A binder for this target, a type I restriction modification DNA specificity domain-containing protein from the Bacteroidota/Chlorobiota group, faces a surface made mostly of loops. Rings, charges and exposed backbone lie close together, and any polar group buried without a partner costs energy.

Target sequence: MKYLLKDIATIQTGLYPSPNWLGNDVAFLQARHFDENGVLTAALLPELPLNDQTEKHLLQEGDLLFAAKGSKNFVALYRKEFGPCVASSTFLVIKLANKEVEPAYLAWFMNFPTTQKLLKGNAIGTSLPSIPKNVLQELEIDVPTPSTQHTIVKIHTLQQKATAIQMQIIELRATQIHHLLLKASQK

Starting nanobody: QVQLQESGGGLVQAGGSLRLSCAASGSISSLDPMGWYRQAPGKEREFVATIGDEDQTNYADSVKGRFTISRDNAKNTVYLQMNSLKPEDTAVYYCAVEDDDYGGRLGGAPYWGQGTQVTVSS

Predicted starting complex, target first:
């Protein structure tokens, strides 16, 4: 089944906070907090106050963050374990309204290389490209059965975990060889 | 690299109006937040007004209702309409634009203009 993103979700521009807001209530998610695959890699510290504006922009479980500006156009999935957060205005926040589409599936689909190529092909600007909101709204989403969505997400998650473990093994072996060579040099 | 050119400052009597302009060129997106800061003699630079994505605007309390920020995205130009000027508004006014990765918080804005003097006499 194919849908336009605008028909299954609402898209909200992230918050542009006042420069004079100071507080410890809400974390402010920026592109730098995520790797190129949309995985949170930085510690989050609350830095904004809870006020009328931050309250209206609070993220909820299942919200997706699309990085619209720059050369990296990843999609990140918000999870409650991040704590109270708002997304910066460099993100377009995708709030699913259709329960037949799982947030994790949509994140996978939008991060998939062919989807990424399509999105980047519609970026505006040459040195600081950005993807307009209407380009995202008109994106076609392939939505298979819930069972297929679950399977795709499960396989993707296992592959990411396997890759992370393989990278750890590579690093540990390099460290082991380094120590062996150093000891050999010290005879 | 971003280049910012301010214009429109000058001397005006209290109660008068001025319109500042800031044209941005170089490596800038029309979606980048822009804003105005000011620095009075002997004081720290303070936020005046900002305009971000989808025209999200913020104003310092001291200028709310008197100043209006706007922009022309096709020209990458931001404007500050200053009405009902007071002697306390006397300062050098700086245009600023934010880096994409900063996420629109101008407190540590990476690019500043040279400033334009606004002097309000009583």
């Amino acid at each position: 089944m194919k849908y336009l993103l605008k028909d299954i979700a609402t898209i909200q521009t992230g918050l542009y906070p006042s420069p004079n807001w100071l507080g410890n209530d809400v974390a402010f998610l920026q592109a730098r907090h995520f790797d190129e695959n949309g995985v949170l890699t930085a510690a989050l510290l609350p830095e904004l106050p809870l006020n009328d504006q931050t309250e209206k922009h609070l993220l909820q479980e299942g919200d997706l963050l699309f990085a619209a500006k720059g050369s990296k156009n990843f999609v990140a999935l918000y999870r409650k374990e991040f704590g109270p957060c708002v997304a910066s205005s460099t993100f377009l926040v995708i709030k699913l309204a259709n329960k037949e589409v799982e947030p994790a599936y949509l994140a996978w689909f939008m991060n998939f290389p062919t989807t990424q190529k399509l999105l980047k092909g519609n970026a505006i600007g040459t040195s600081l490209p950005s993807i307009p909101k209407n380009v995202l709204q008109e994106l076609e989403i392939d939505v298979p059965t819930p069972s297929t969505q679950h399977t795709i997400v499960k396989i993707h998650t296992l592959q990411q975990k396997a890759t992370a473990i393989q990278m750890q093994i590579i690093e540990l072996r390099a460290t082991q060889i380094h120590h062996l060579l150093l000891k050999a040099s010290q005879k | 690299q971003v280049q910012l050119q301010e214009s429109g400052g000058g001397l005006v009597q209290a109660g008068g109006s001025l319109r500042l302009s800031c044209a941005a060129s170089g490596s800038i997106s029309s979606l980048d937040p822009m804003g105005w800061y000011r620095q009075a003699p002997g004081k720290e630079r303070e936020f005046v007004a900002t305009i971000g994505d989808e025209d999200q605007t913020n104003y310092a309390d001291s200028v709310k209702g008197r100043f209006t920020i706007s922009r022309d995205n096709a020209k990458n130009t931001v404007y500050l309409q200053m009405n009902s000027l007071k002697p306390e508004d006397t300062a050098v006014y700086y245009c600023a634009v934010e880096d994409d990765d900063y996420g629109g918080r101008l407190g540590g804005a990476p690019y500043w203009g040279q400033g334009t003097q606004v002097t309000v006499s009583s």

Numbering is sequential along each chain, not an antibody scheme. The structures and their interface effects are all computed, not measured. Each mutant is made from the best design so far, the parent, and compared with it.

Problem: Binder Ile51, in CDR2, has no steady target contact. Is predicted binding worse or better with isoleucine 51 to arginine?

Solution: Neither, so the parent stays. Arginine also finds no partner, probably because this position lies away from the target.

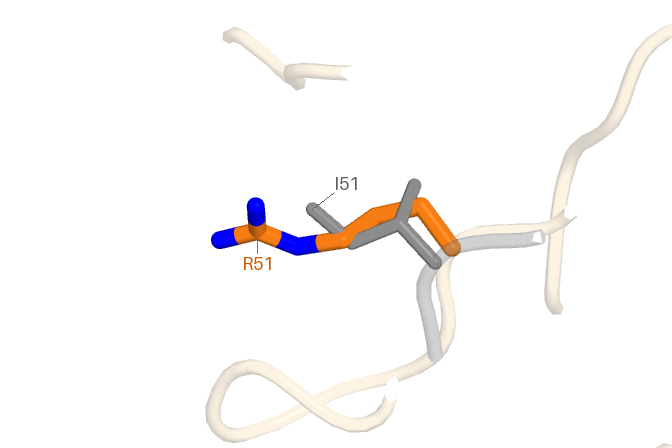
Isoleucine 51 to arginine, with the old side chain gray, the new one orange, and no target residue (blue in these close-ups) near enough to draw. In every panel, a dashed line is a polar contact in that particular model; some don't hold up in repeat predictions, and the text doesn't count them.

Problem: Binder Gly103, in CDR3, grazes target Tyr16. Following glycine 103 to proline, how does predicted binding compare?

Solution: It is better, and this mutant becomes the parent. Proline packs against target Tyr16 and Pro17, probably adding nonpolar contact while stiffening the loop.

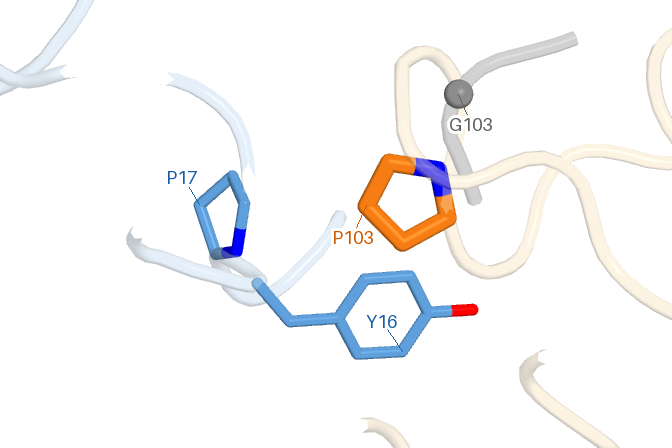
Glycine 103 to proline beside target Tyr16 and Pro17, with the old binder laid onto the new pose.

Problem: Binder Leu31, in CDR1, hydrogen-bonds through its backbone to target Lys69. Where does leucine 31 to methionine stand in predicted binding?

Solution: Ahead of the parent, so the edit is kept. The backbone bond survives, and methionine packs against target Lys69 and Ser130. Its longer, unbranched chain seems to fit this surface better.

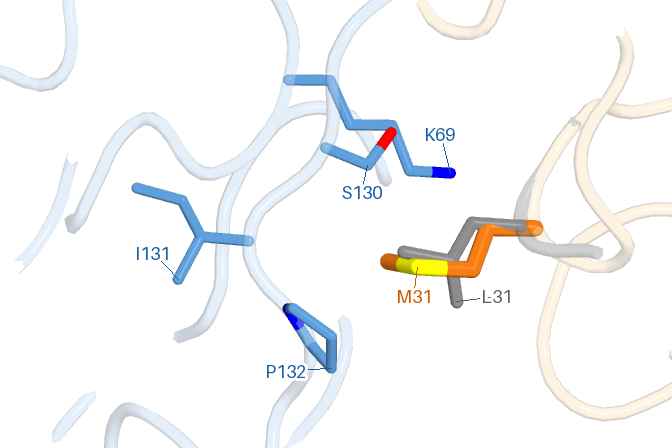
Leucine 31 to methionine with target Lys69, Ser130, Ile131 and Pro132.

Problem: Binder Tyr102, in CDR3, brushes target Gln30 and Arg32. Would tyrosine 102 to serine leave predicted binding unaffected?

Solution: No, it drops, and tyrosine stays. Serine makes no steady contact, though the loss of such light touches is an uncertain explanation.

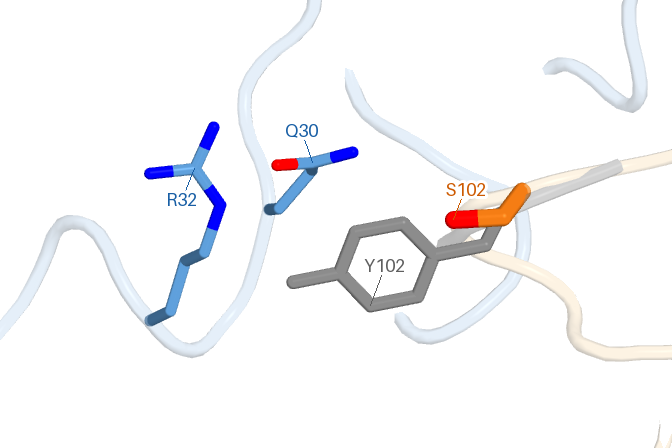
Tyrosine 102 to serine with target Gln30 and Arg32.

Problem: Binder Asp101, in CDR3, packs against target Gln30 and hydrogen-bonds to it, Ser88, Thr90 and the Ala31 backbone. Does aspartate 101 to threonine leave the target bound more firmly in the model?

Solution: No, far less firmly, and the edit is dropped. Threonine holds none of these contacts, and the pose shifts. The carboxylate probably anchors CDR3 by accepting hydrogen bonds that a shorter, neutral side chain cannot.

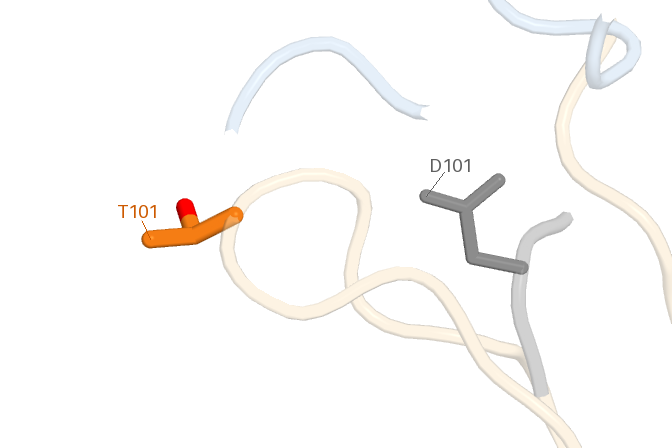
Aspartate 101 to threonine, with the old binder laid onto the new pose and no target residue near enough to draw.

Problem: Binder Pro33, in CDR1, rests against target Tyr16. How would proline 33 to alanine change predicted engagement?

Solution: It weakens engagement, so proline stays. Alanine still touches target Tyr16, but likely offers less surface and less backbone restraint.

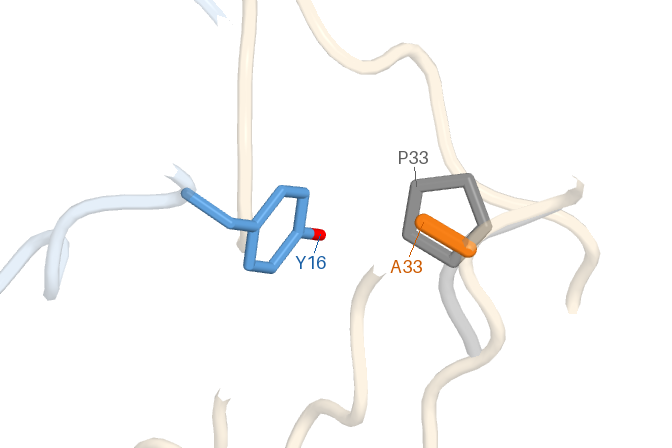
Proline 33 to alanine beside target Tyr16.

Problem: Binder Thr50, in CDR2, also packs against target Tyr16. Is predicted binding worse or better with threonine 50 to valine?

Solution: Far worse, and the parent stands. The model cannot place this mutant reliably, so its contacts are unknown. Valine has nearly threonine's shape, which suggests that the hydroxyl matters.

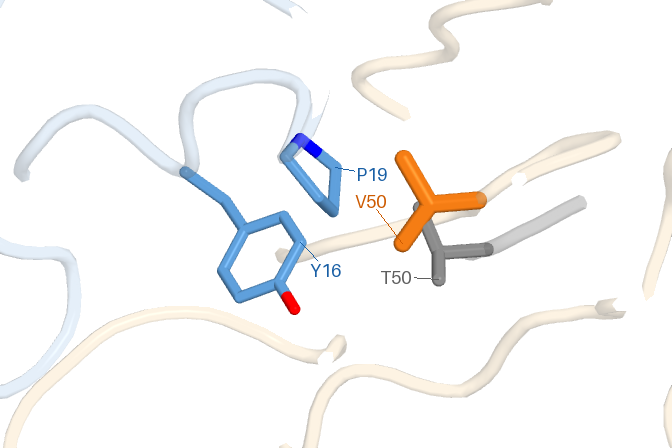
Threonine 50 to valine with target Tyr16 and Pro19.

Problem: Binder Asn58, in CDR2, hydrogen-bonds to the backbone of target Tyr16 and packs against Ser18. Following asparagine 58 to threonine, how does predicted binding compare?

Solution: It is far worse, and the edit is discarded. Threonine still meets target Ser18 but loses the hydrogen bond, probably because its polar group falls short.

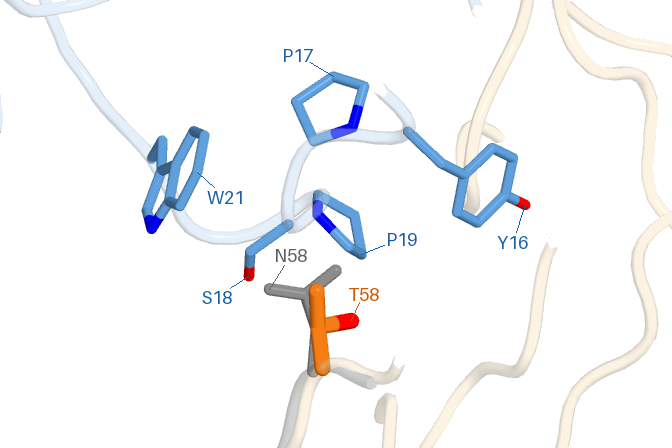
Asparagine 58 to threonine with target Tyr16, Pro17, Ser18, Pro19 and Trp21.

Problem: Binder Asn58 thus keeps its contacts with target Tyr16 and Ser18. Where does asparagine 58 to histidine stand in predicted binding?

Solution: Ahead, making it the new parent. Histidine hydrogen-bonds to the backbone of target Tyr16 and Ser18, and packs against both, as well as Pro17 and Trp21. It appears to combine asparagine's polar reach with the broad face of a ring.

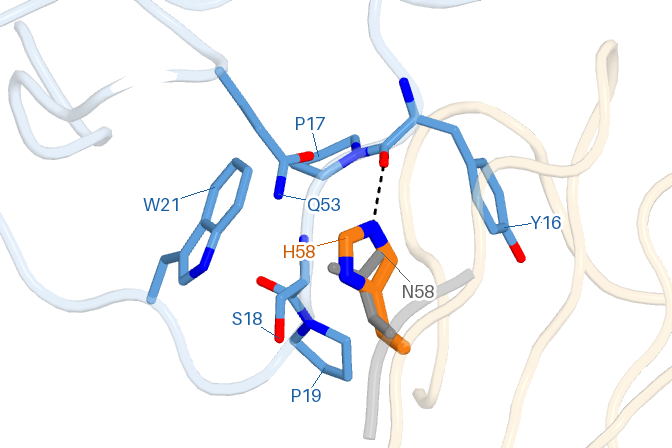
Asparagine 58 to histidine with target Tyr16 through Pro19, Trp21 and Gln53.

Problem: Binder Glu98, in CDR3, only skims target Tyr16. Would glutamate 98 to lysine leave predicted binding unaffected?

Solution: No, it falls, so glutamate stays. Lysine finds no steady partner, the pose shifts, and binder Ser27 loses its hold on target Thr126. Reversing the charge may disturb the binder's loops.

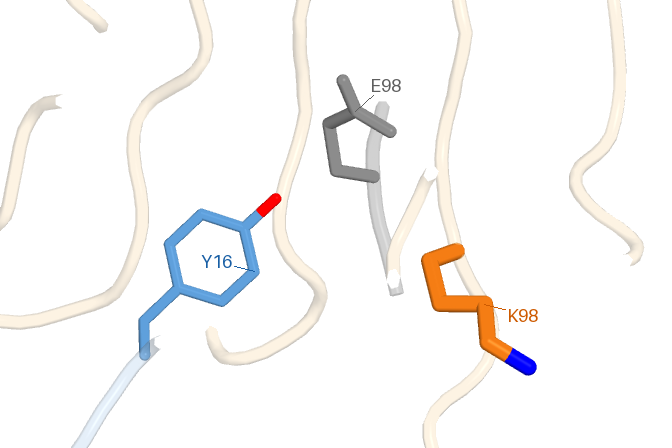
Glutamate 98 to lysine near target Tyr16.

Problem: In the current parent, binder Tyr102 hydrogen-bonds to target Arg32. Does tyrosine 102 to phenylalanine leave the target bound more firmly in the model?

Solution: Yes, more firmly, and the edit is carried forward. Phenylalanine gives up that bond and merely grazes target Gln30, while binder Asp101 gains packing against target Phe28. Any benefit may be indirect, through the neighboring residue.

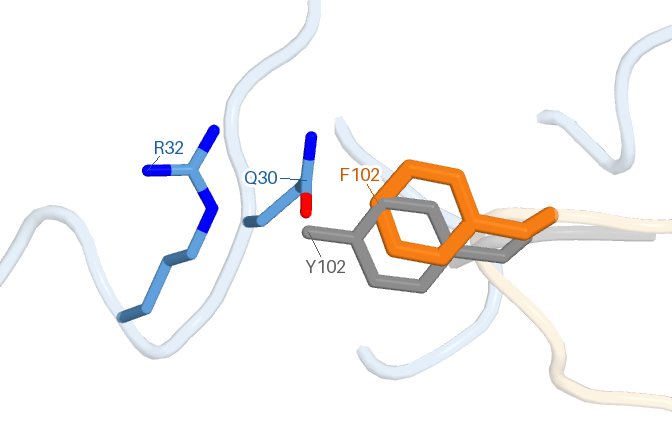
Tyrosine 102 to phenylalanine with target Gln30 and Arg32.

Problem: Binder Phe102 lies lightly against target Gln30. How would phenylalanine 102 to serine change predicted engagement?

Solution: It leaves engagement about the same, and phenylalanine stays. Serine has no steady contact, and binder Asp101 loses its packing against target Phe28, so that contact hardly explains the previous gain. Serine trailed tyrosine in an earlier parent, which suggests that preferences here depend on context.

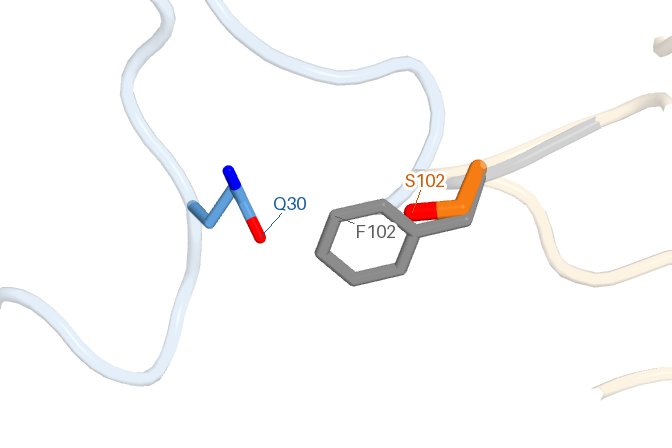
Phenylalanine 102 to serine near target Gln30.

Problem: Binder Thr50 now hydrogen-bonds to target Tyr16 as well as packing against it. Is predicted binding worse or better with threonine 50 to methionine?

Solution: Far worse, so threonine stays. Methionine packs against target Tyr16 and Pro19, but the hydrogen bond disappears, as does one from the binder's Tyr59 backbone to target Asn20. Together with valine, this points to a need for a small hydroxyl-bearing residue.

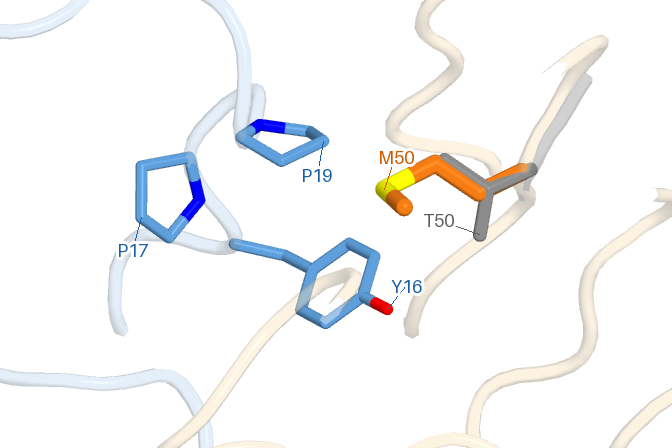
Threonine 50 to methionine with target Tyr16, Pro17 and Pro19.

Problem: Binder Arg105, in CDR3, touched the target in the starting design but has no steady contact in this parent. Following arginine 105 to proline, how does predicted binding compare?

Solution: It is far worse, and the edit is dropped. Proline packs against target Pro17 and Pro19, but binder Thr50 and Tyr59 lose their hydrogen bonds to the target. The rigid ring may bend CDR3 at the expense of these other contacts.

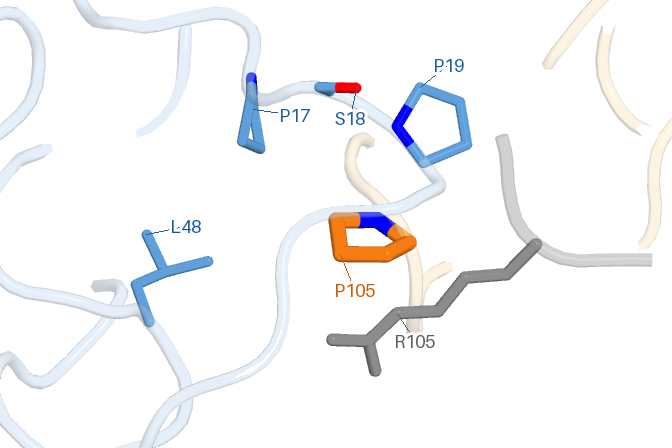
Arginine 105 to proline with target Pro17, Ser18, Pro19 and Leu48, the old binder laid onto the new pose.

Problem: Binder Asp99, in CDR3, has only a glancing contact with target Tyr16. Where does aspartate 99 to glycine stand in predicted binding?

Solution: Far behind, so the parent stays. Glycine makes no steady contact, the pose shifts, and binder Asp100 loses its salt bridge to target Lys69. Glycine's flexibility probably unsettles the loop.

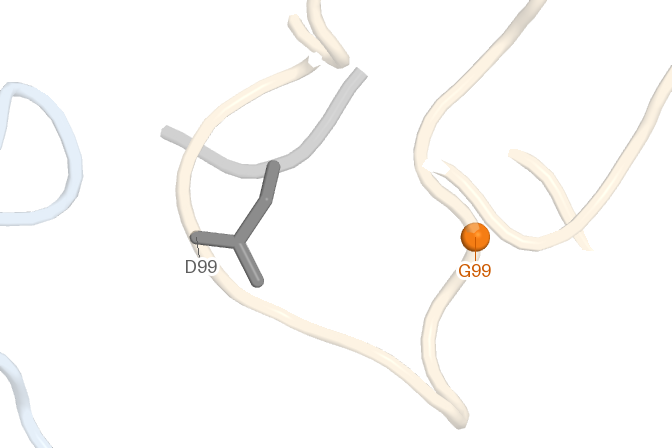
Aspartate 99 to glycine, with the old binder laid onto the new pose and no target residue near enough to draw.

The best design combines glycine 103 to proline, leucine 31 to methionine, asparagine 58 to histidine and tyrosine 102 to phenylalanine. Its interface is modelled with confidence, and its predicted binding is far better than the starting nanobody's.

Final sequence: QVQLQESGGGLVQAGGSLRLSCAASGSISSMDPMGWYRQAPGKEREFVATIGDEDQTHYADSVKGRFTISRDNAKNTVYLQMNSLKPEDTAVYYCAVEDDDFPGRLGGAPYWGQGTQVTVSS

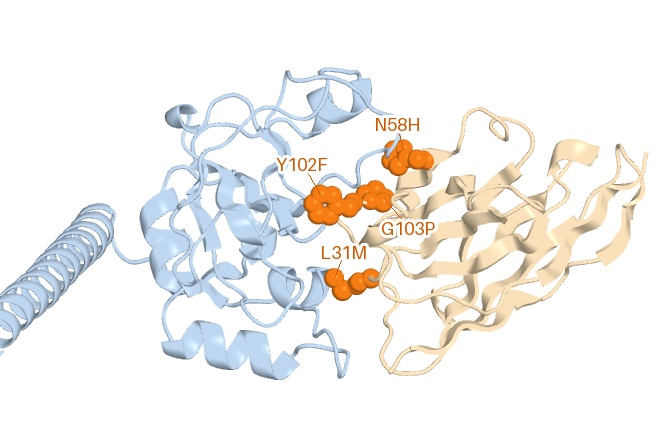
The final complex, with the target pale blue, the binder pale orange and side chains that differ from the start as orange spheres.

The predictions favor a binder that surrounds target Tyr16 and its loop, with prolines at binder positions 33 and 103, a small hydroxyl-bearing residue at 50, and a polar ring at 58 that reaches the target's backbone. They also favor flexible, nonpolar methionine at 31 and aspartate at 101, facing target Gln30 and Ser88. Acidic binder residues meet the target's lysines, Asp53 and Asp100 at Lys69 and Glu54 at Lys133, although these were never varied. Binder position 51 tolerates arginine, and 102 shows no simple rule.

The modelled results argue against a nonpolar residue at binder position 50, threonine at 58 or 101, and drastic changes at 98, 99 or 105, where residues that scarcely touch the target seem to hold CDR3 in shape.